User: How can a nanobody grip a mostly helical site rich in aromatic and aliphatic side chains, with few polar groups to anchor it? The target is the twin-arginine translocation pathway signal protein from Oleiphilus messinensis, possibly just one domain of it.

Target sequence: MYGTIEINTQDNQSIMKRRQFLLYSAAGIASLGAGGGIWLSHSNGQPLTIESALGKLAALQGRVVISTGEWSAFQVFRHLAQSIQYSMDGFPEHKPEWFQNSVGQWAFSAFAMKGAMHHDLSEPIPGEPRWEVEGDVQSALLHLDSTLRKFAAYEGPLQPHFAYGVLAKQDYIAAHVMHLNNHLSQIRV

Starting nanobody: QVQLQESGGGLVQAGGSLRLSCAASGTIPSVNLMGWYRQAPGKEREFVATIDTGGTTSYADSVKGRFTISRDNAKNTVYLQMNSLKPEDTAVYYCAVYTLPGGLKAYWGQGTQVTVSS

The two are predicted to dock like this:
Amino acid sequence: MYGTIEINTQDNQSIMKRRQFLLYSAAGIASLGAGGGIWLSHSNGQPLTIESALGKLAALQGRVVISTGEWSAFQVFRHLAQSIQYSMDGFPEHKPEWFQNSVGQWAFSAFAMKGAMHHDLSEPIPGEPRWEVEGDVQSALLHLDSTLRKFAAYEGPLQPHFAYGVLAKQDYIAAHVMHLNNHLSQIRV
Amino acid sequence: QVQLQESGGGLVQAGGSLRLSCAASGTIPSVNLMGWYRQAPGKEREFVATIDTGGTTSYADSVKGRFTISRDNAKNTVYLQMNSLKPEDTAVYYCAVYTLPGGLKAYWGQGTQVTVSS
């Protein structure tokens, strides 16, 4: 399934869509890091910033939260926090280098240009712990908020993403925010 | 479903050229990535080159400047022009198509042998 999944998925109907936006346009202007404001002018929905992600989490704090997807809200928040932590500590399992250097880079670029990530919301990260269905949802949410703030302040070496390979800090911010936004699409208050 | 048919492999002397072709048939979403990968005996599969629908290309360092990937979107066909071939280029070359709508999916050809003699 892992490496051979890419070969064995030929019969599935495609429902994901890609849009061509230039969120990371022009090298000097990928100045998402330099200008700060450029990506806001190109965002069709929400800016891909730590601040926007923290705002979404703050809107959920103290509220009764319902998941409309296959994972419970507890599982979603634990999964998101673990994903962010792995970017600092290292992912337990990786796609092959040939995948990361070709397909992974292309898929990330397509998502980043669209400003949105679409993936199977019930597929765990390879090697990730299995999270219990029930748990303290607000505690998991606070942990996610704390982990995202830790990542924002982190200046150590970032670890390669399991699928996209090496990402600079600004690209990792975009990856984490898109991942969070995608999962939060199934969270209601 | 996508089916891939490769052609153009063979035996060539070092310094020579070959052109590989891969025709994709079936229902192919307009947003896709076509590419070439290779595997030498006893080695892991390695990335060679990719090209997306918009014509954006990527190359492995080992082939940059010698190989050129191109595509004909009307024919759903990808090409690999291989110049200045070296014995180290000897491998089975695989065509691949990746689609993104509905989740990342991969389709692979059966491979075509390229042998570069000294």

Expert: Such a surface calls for burying nonpolar groups without crowding them or stranding polar atoms away from water. All structures and binding effects here are computed, and none is measured. Numbering runs sequentially along each chain, without an antibody scheme.

In the starting model, the nanobody's framework residues Tyr37, Phe47 and Trp108 gather around target Trp98, and Tyr37 hydrogen-bonds to target Ser102. Leu33 in the CDR1 loop and Tyr98, Leu100 and Leu104 in CDR3 cover the target helix from Phe99 to Phe111. Each replacement is made in the nanobody and compared with the reference, the best design so far.

User: What happens with Asn32 to Tyr, in CDR1?

Expert: It comes out far behind in the prediction. Asn32 only grazes target Trp106, and with tyrosine the complex has no reliable placement, so there are no new contacts to explain the loss.

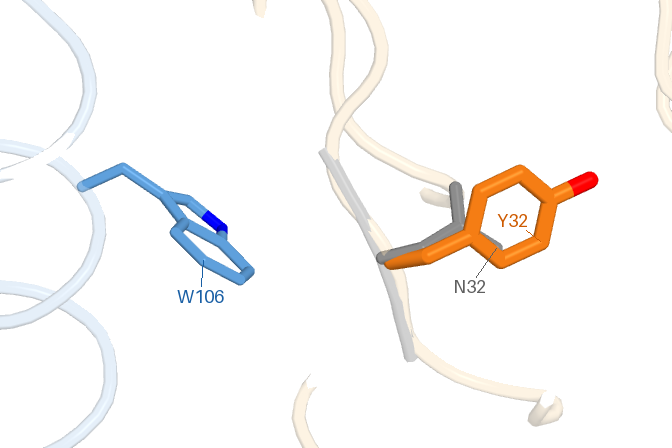
Asn32 to Tyr near target Trp106, with the old side chain gray, the new one orange and target residues blue. Dashes in these pictures mark polar contacts in a single prediction; a bond that most other predictions lack is treated as absent in the text.

User: And Leu100 to Ile, in CDR3?

Expert: The variant scores level with the reference. Leucine rests against target Trp106, Ala107 and Phe111. Isoleucine keeps both aromatic partners and trades Ala107 for Ala110 and His118, while the nanobody shifts and its Leu104 leaves target Val103. These gains and losses may cancel, and leucine stays.

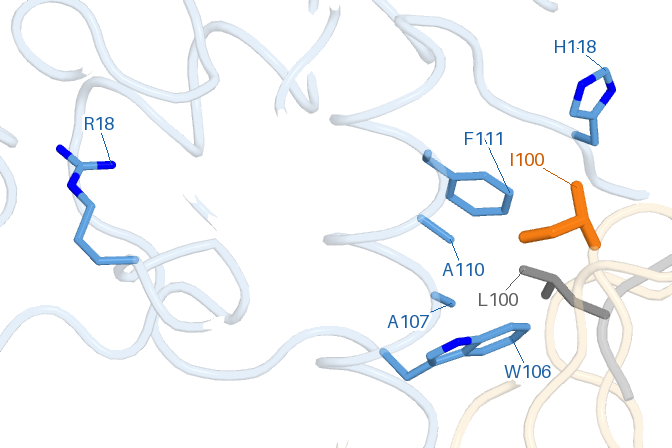
Leu100 to Ile, with target Trp106, Ala107, Ala110, Phe111 and His118.

User: What about Tyr107 to Trp, also in CDR3?

Expert: The prediction is essentially unchanged. Neither ring makes lasting contact with the target. The nanobody moves, losing the bond from its Tyr37 to target Ser102 and the contact of its Trp108 with target Trp98, at no evident net cost. Tyr107 remains.

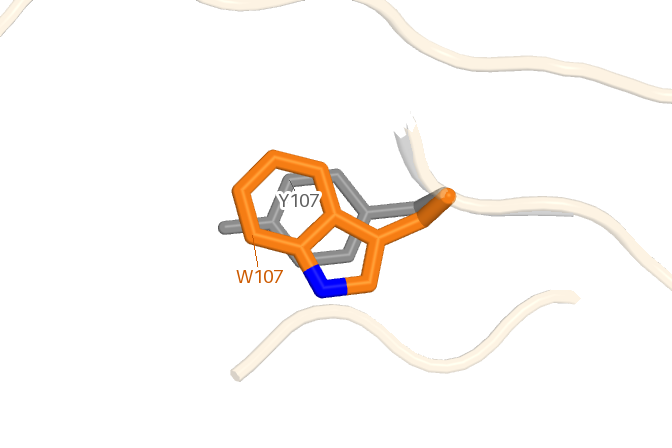
Tyr107 to Trp, with no target residue near enough to draw.

User: How does Asn32 to Phe fare?

Expert: It comes out even, so Asn32 stays. Like asparagine, phenylalanine just brushes target Trp106, though the pose adjusts. Bulk alone therefore cannot account for the tyrosine result. The hydroxyl may matter, but the contacts do not show how.

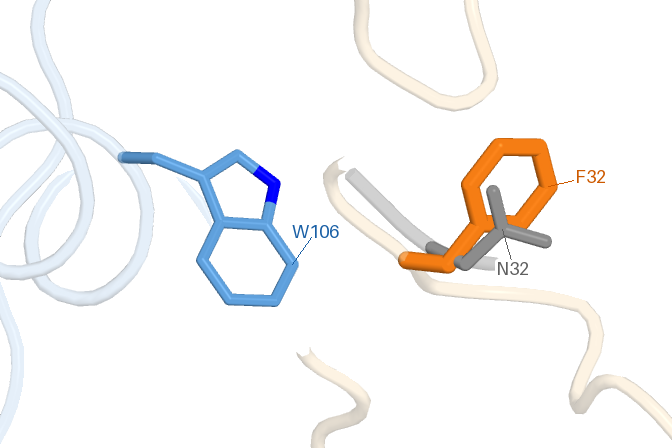
Asn32 to Phe beside target Trp106.

User: What does Ala106 to Glu do in CDR3?

Expert: This variant comes out ahead in the prediction and becomes the reference. Neither alanine nor glutamate holds a steady target contact, so the contacts leave the gain unexplained. The pose shifts, and a carboxylate may suit a position open to water, but that is an inference.

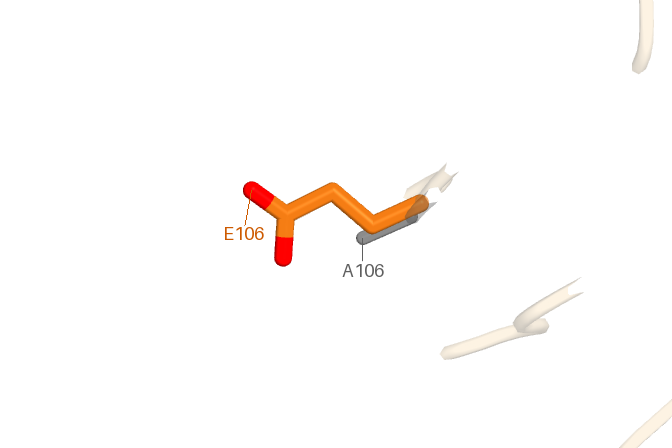
Ala106 to Glu, with no target residue within drawing range.

User: With Glu106 in place, what about Asp52 to Tyr, in CDR2?

Expert: It scores below the reference. Aspartate skims target Trp106, whereas tyrosine lies against it. However, the nanobody repositions, and its framework Arg45 loses the contact it has with target Trp98 in the reference. The new ring may cost more elsewhere than it gains locally, and Asp52 is kept.

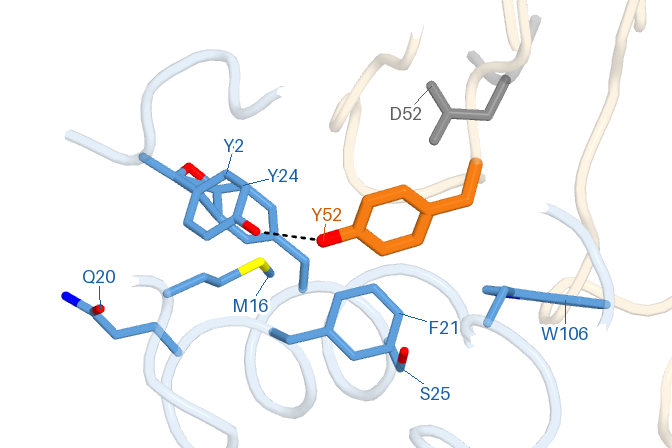
Asp52 to Tyr, with target residues including Phe21, Tyr24 and Trp106.

User: And Pro101 to Asp, in CDR3?

Expert: The prediction barely moves. Neither residue engages the target consistently. The variant binds in a different modelled orientation, so the tie says little about the local effect of exchanging a rigid ring for a charge. Proline stays.

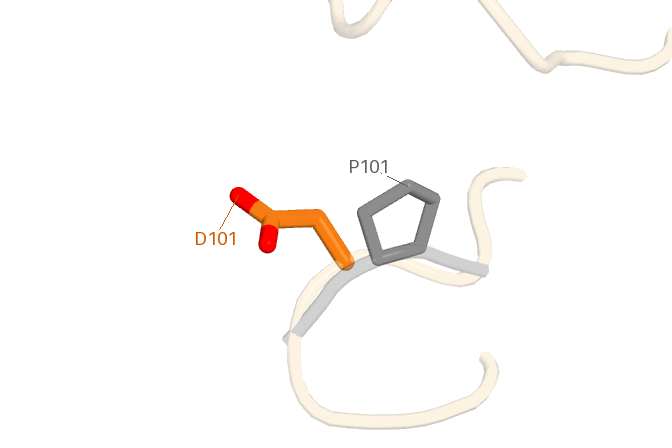
Pro101 to Asp, with no target residue close enough to appear.

User: What follows from Tyr98 to Phe, in CDR3?

Expert: The variant scores above the reference and takes its place. The nanobody's Tyr98 contacts target Val103 and Trp106. After a shift in pose, phenylalanine keeps Val103 and meets target Trp98 instead of Trp106. Burying a hydroxyl without a partner is costly, so removing it plausibly lets the ring settle among these nonpolar groups.

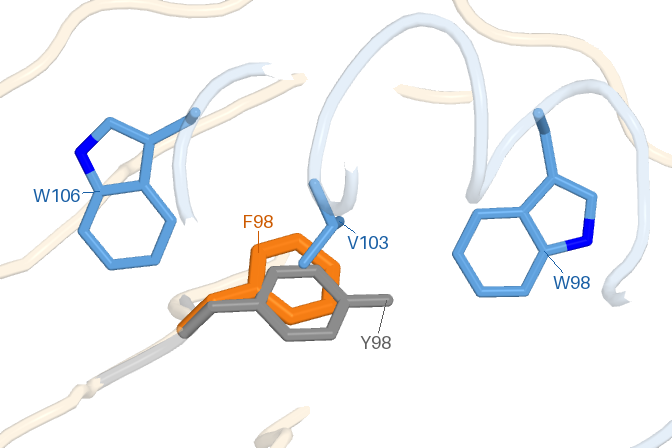
Nanobody Tyr98 to Phe, with target Trp98, Val103 and Trp106.

User: On the design with Phe98 and Glu106, how does Glu106 to Trp do?

Expert: It comes out behind in the prediction. In this reference, glutamate lightly touches target Thr4, Trp98 and Phe99. Tryptophan presses against target Thr4 and Ile5, and the nanobody takes a different orientation. The large nonpolar ring may favor a poorer overall arrangement, and Glu106 remains.

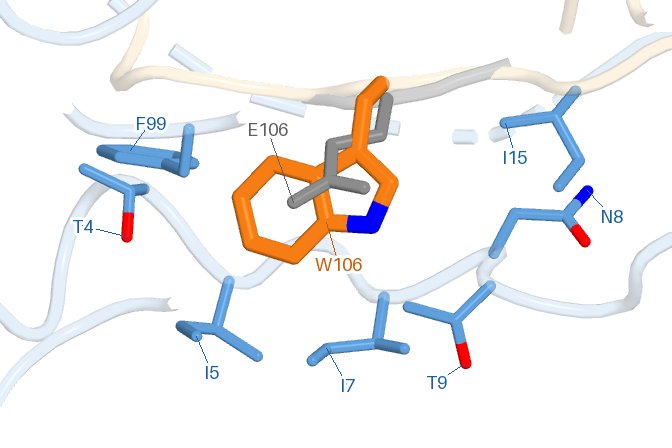
Glu106 to Trp, with target residues including Thr4, Ile5, Ile7 and Phe99.

User: What about Leu100 to Val?

Expert: Valine scores below the reference. The pose shifts, and the shorter side chain keeps target Trp106 but loses Ala107 and Phe111. Isoleucine, also branched near the backbone, reaches Phe111 and ties with leucine, so length seems to matter more than branching. Leu100 stays.

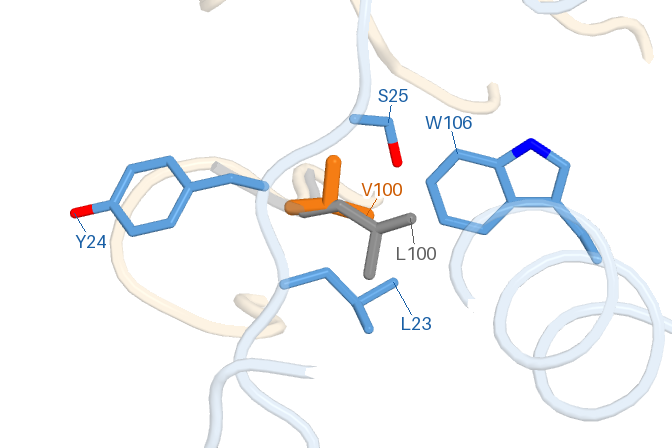
Leu100 to Val, with target Leu23, Tyr24, Ser25 and Trp106.

User: And Ser30 to Asn, in CDR1?

Expert: The two versions score alike. Both small polar side chains sit against target Gly35, despite some movement of the nanobody. Glycine has no side chain to engage, which may be why the amide adds nothing. Serine is retained.

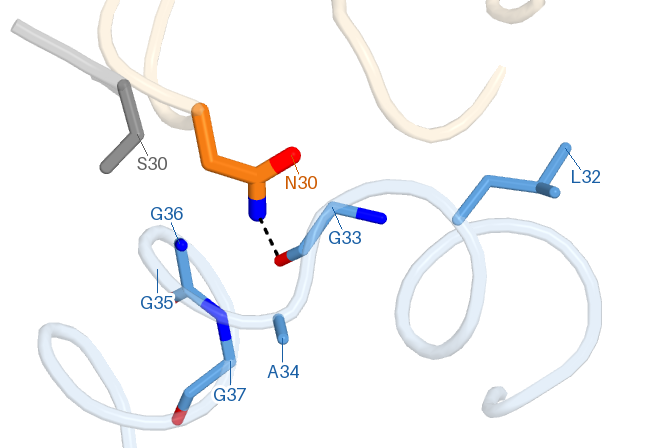
Ser30 to Asn, with the target stretch from Leu32 to Gly37.

User: What does Thr53 to Leu bring to CDR2?

Expert: It makes no clear difference in the prediction. Threonine has no stable partner, while leucine reaches target Leu32 in an adjusted pose. The pairing is chemically sensible but perhaps too peripheral to matter, so Thr53 stays.

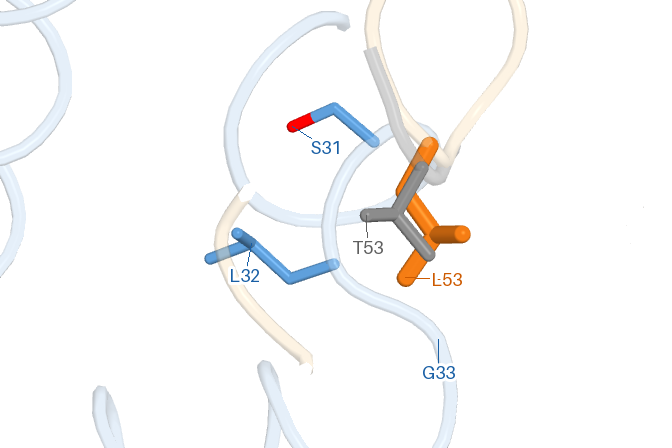
Thr53 to Leu, with target Ser31, Leu32 and Gly33.

User: How about Leu33 to Trp, in CDR1?

Expert: This one scores far below the reference and is dropped. Leucine sits against target Trp106, while the tryptophan variant yields no trustworthy model of the complex. A much larger ring may not fit against the helix, though there are no contacts to confirm it.

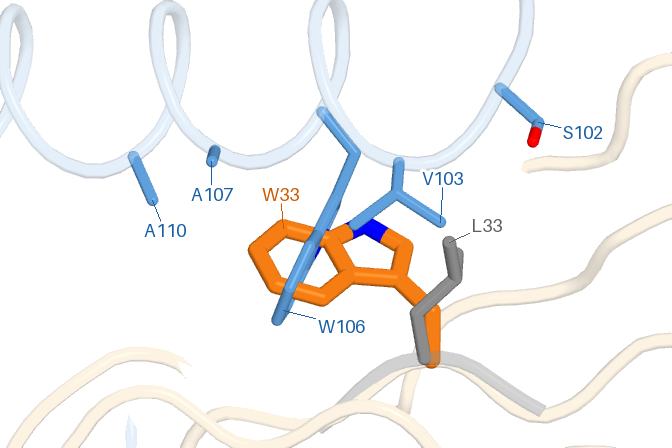
Leu33 to Trp, with target Ser102, Val103, Trp106, Ala107 and Ala110.

User: And Thr53 to Tyr?

Expert: It comes out level in the prediction. Tyrosine reaches target Leu32, which threonine does not, and as the pose shifts the nanobody's Leu100 also meets target Trp39. Neither an aliphatic nor an aromatic contact with Leu32 brings a predicted benefit, and threonine remains.

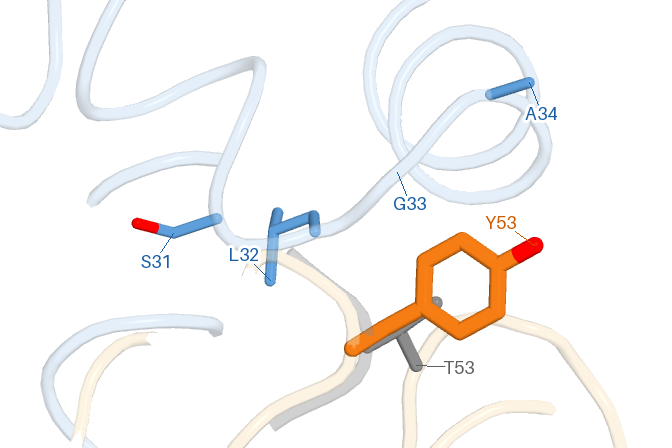
Thr53 to Tyr, with target Ser31, Leu32, Gly33 and Ala34.

User: What about Gly54 to Asp, in CDR2?

Expert: The variant scores on a par with the reference. Glycine skirts target Ala30 and Gly33, whereas aspartate leans on target Leu32 in a shifted pose. A leucine side chain offers a carboxylate no polar partner, which may explain the lack of gain. Gly54 is kept.

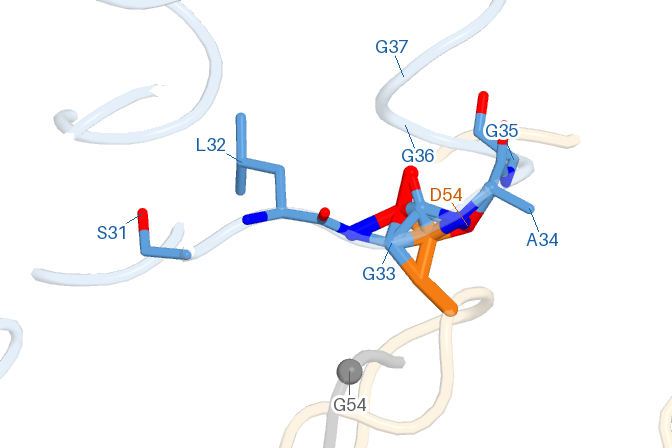
Gly54 to Asp, with the target stretch from Ser31 to Gly37.

User: How does Glu106 to Leu turn out?

Expert: Leucine comes out behind in the prediction, so glutamate stays. Light touches on target Thr4, Trp98 and Phe99 give way to firmer contact with Phe99, and the pose shifts. Since glutamate scores above alanine, tryptophan and leucine in their respective comparisons, charge or polarity probably matters more here than nonpolar contact.

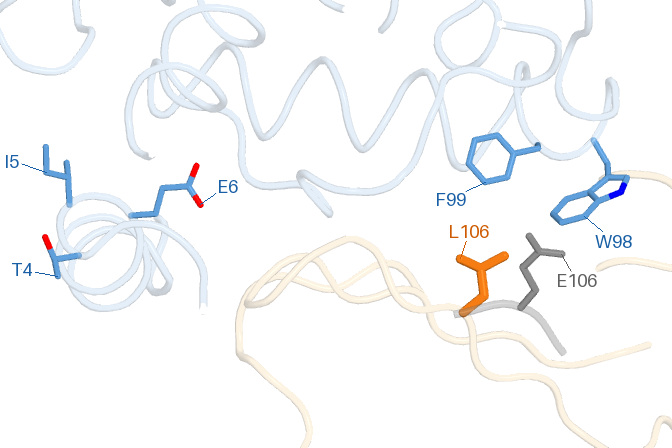
Glu106 to Leu, with target Thr4, Ile5, Glu6, Trp98 and Phe99.

User: Which design is best overall?

Expert: It is the one carrying Ala106 to Glu and Tyr98 to Phe. It comes out far ahead of the start in the prediction, although its modelled interface is only moderately certain.

Final nanobody: QVQLQESGGGLVQAGGSLRLSCAASGTIPSVNLMGWYRQAPGKEREFVATIDTGGTTSYADSVKGRFTISRDNAKNTVYLQMNSLKPEDTAVYYCAVFTLPGGLKEYWGQGTQVTVSS

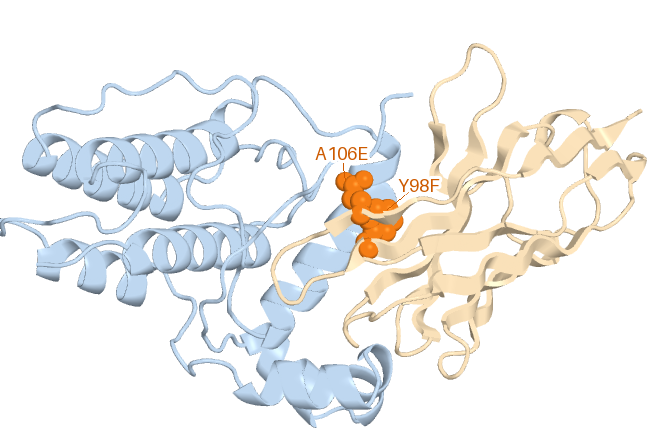
The whole final complex, with the target pale blue, the nanobody pale orange and the side chains that differ from the start as orange spheres.

User: What does this target want from a binder?

Expert: The predictions favor close nonpolar coverage of the target helix from Trp98 to Phe111. The nanobody's Tyr37, Arg45, Phe47 and Trp108 surround target Trp98, with Tyr37 hydrogen-bonding to target Ser102, and its Leu104 covers target Phe99 and Val103. At the edge, its Ser30 and Val31 meet target Gly35 and Trp39. Of these nanobody residues only Ser30 is varied, so the roles of the others rest on modelled contacts alone.

On the nanobody, the predictions favor phenylalanine at 98 against target Trp98 and Val103, leucine at 33 against target Trp106, leucine or isoleucine at 100 to reach target Phe111, and glutamate at 106. They disfavor tryptophan at 33, tyrosine at 32 or 52, valine at 100, and tryptophan or leucine at 106. Extra contact with target Leu32 brings no predicted gain, so a new contact is worth judging by how the whole complex fares.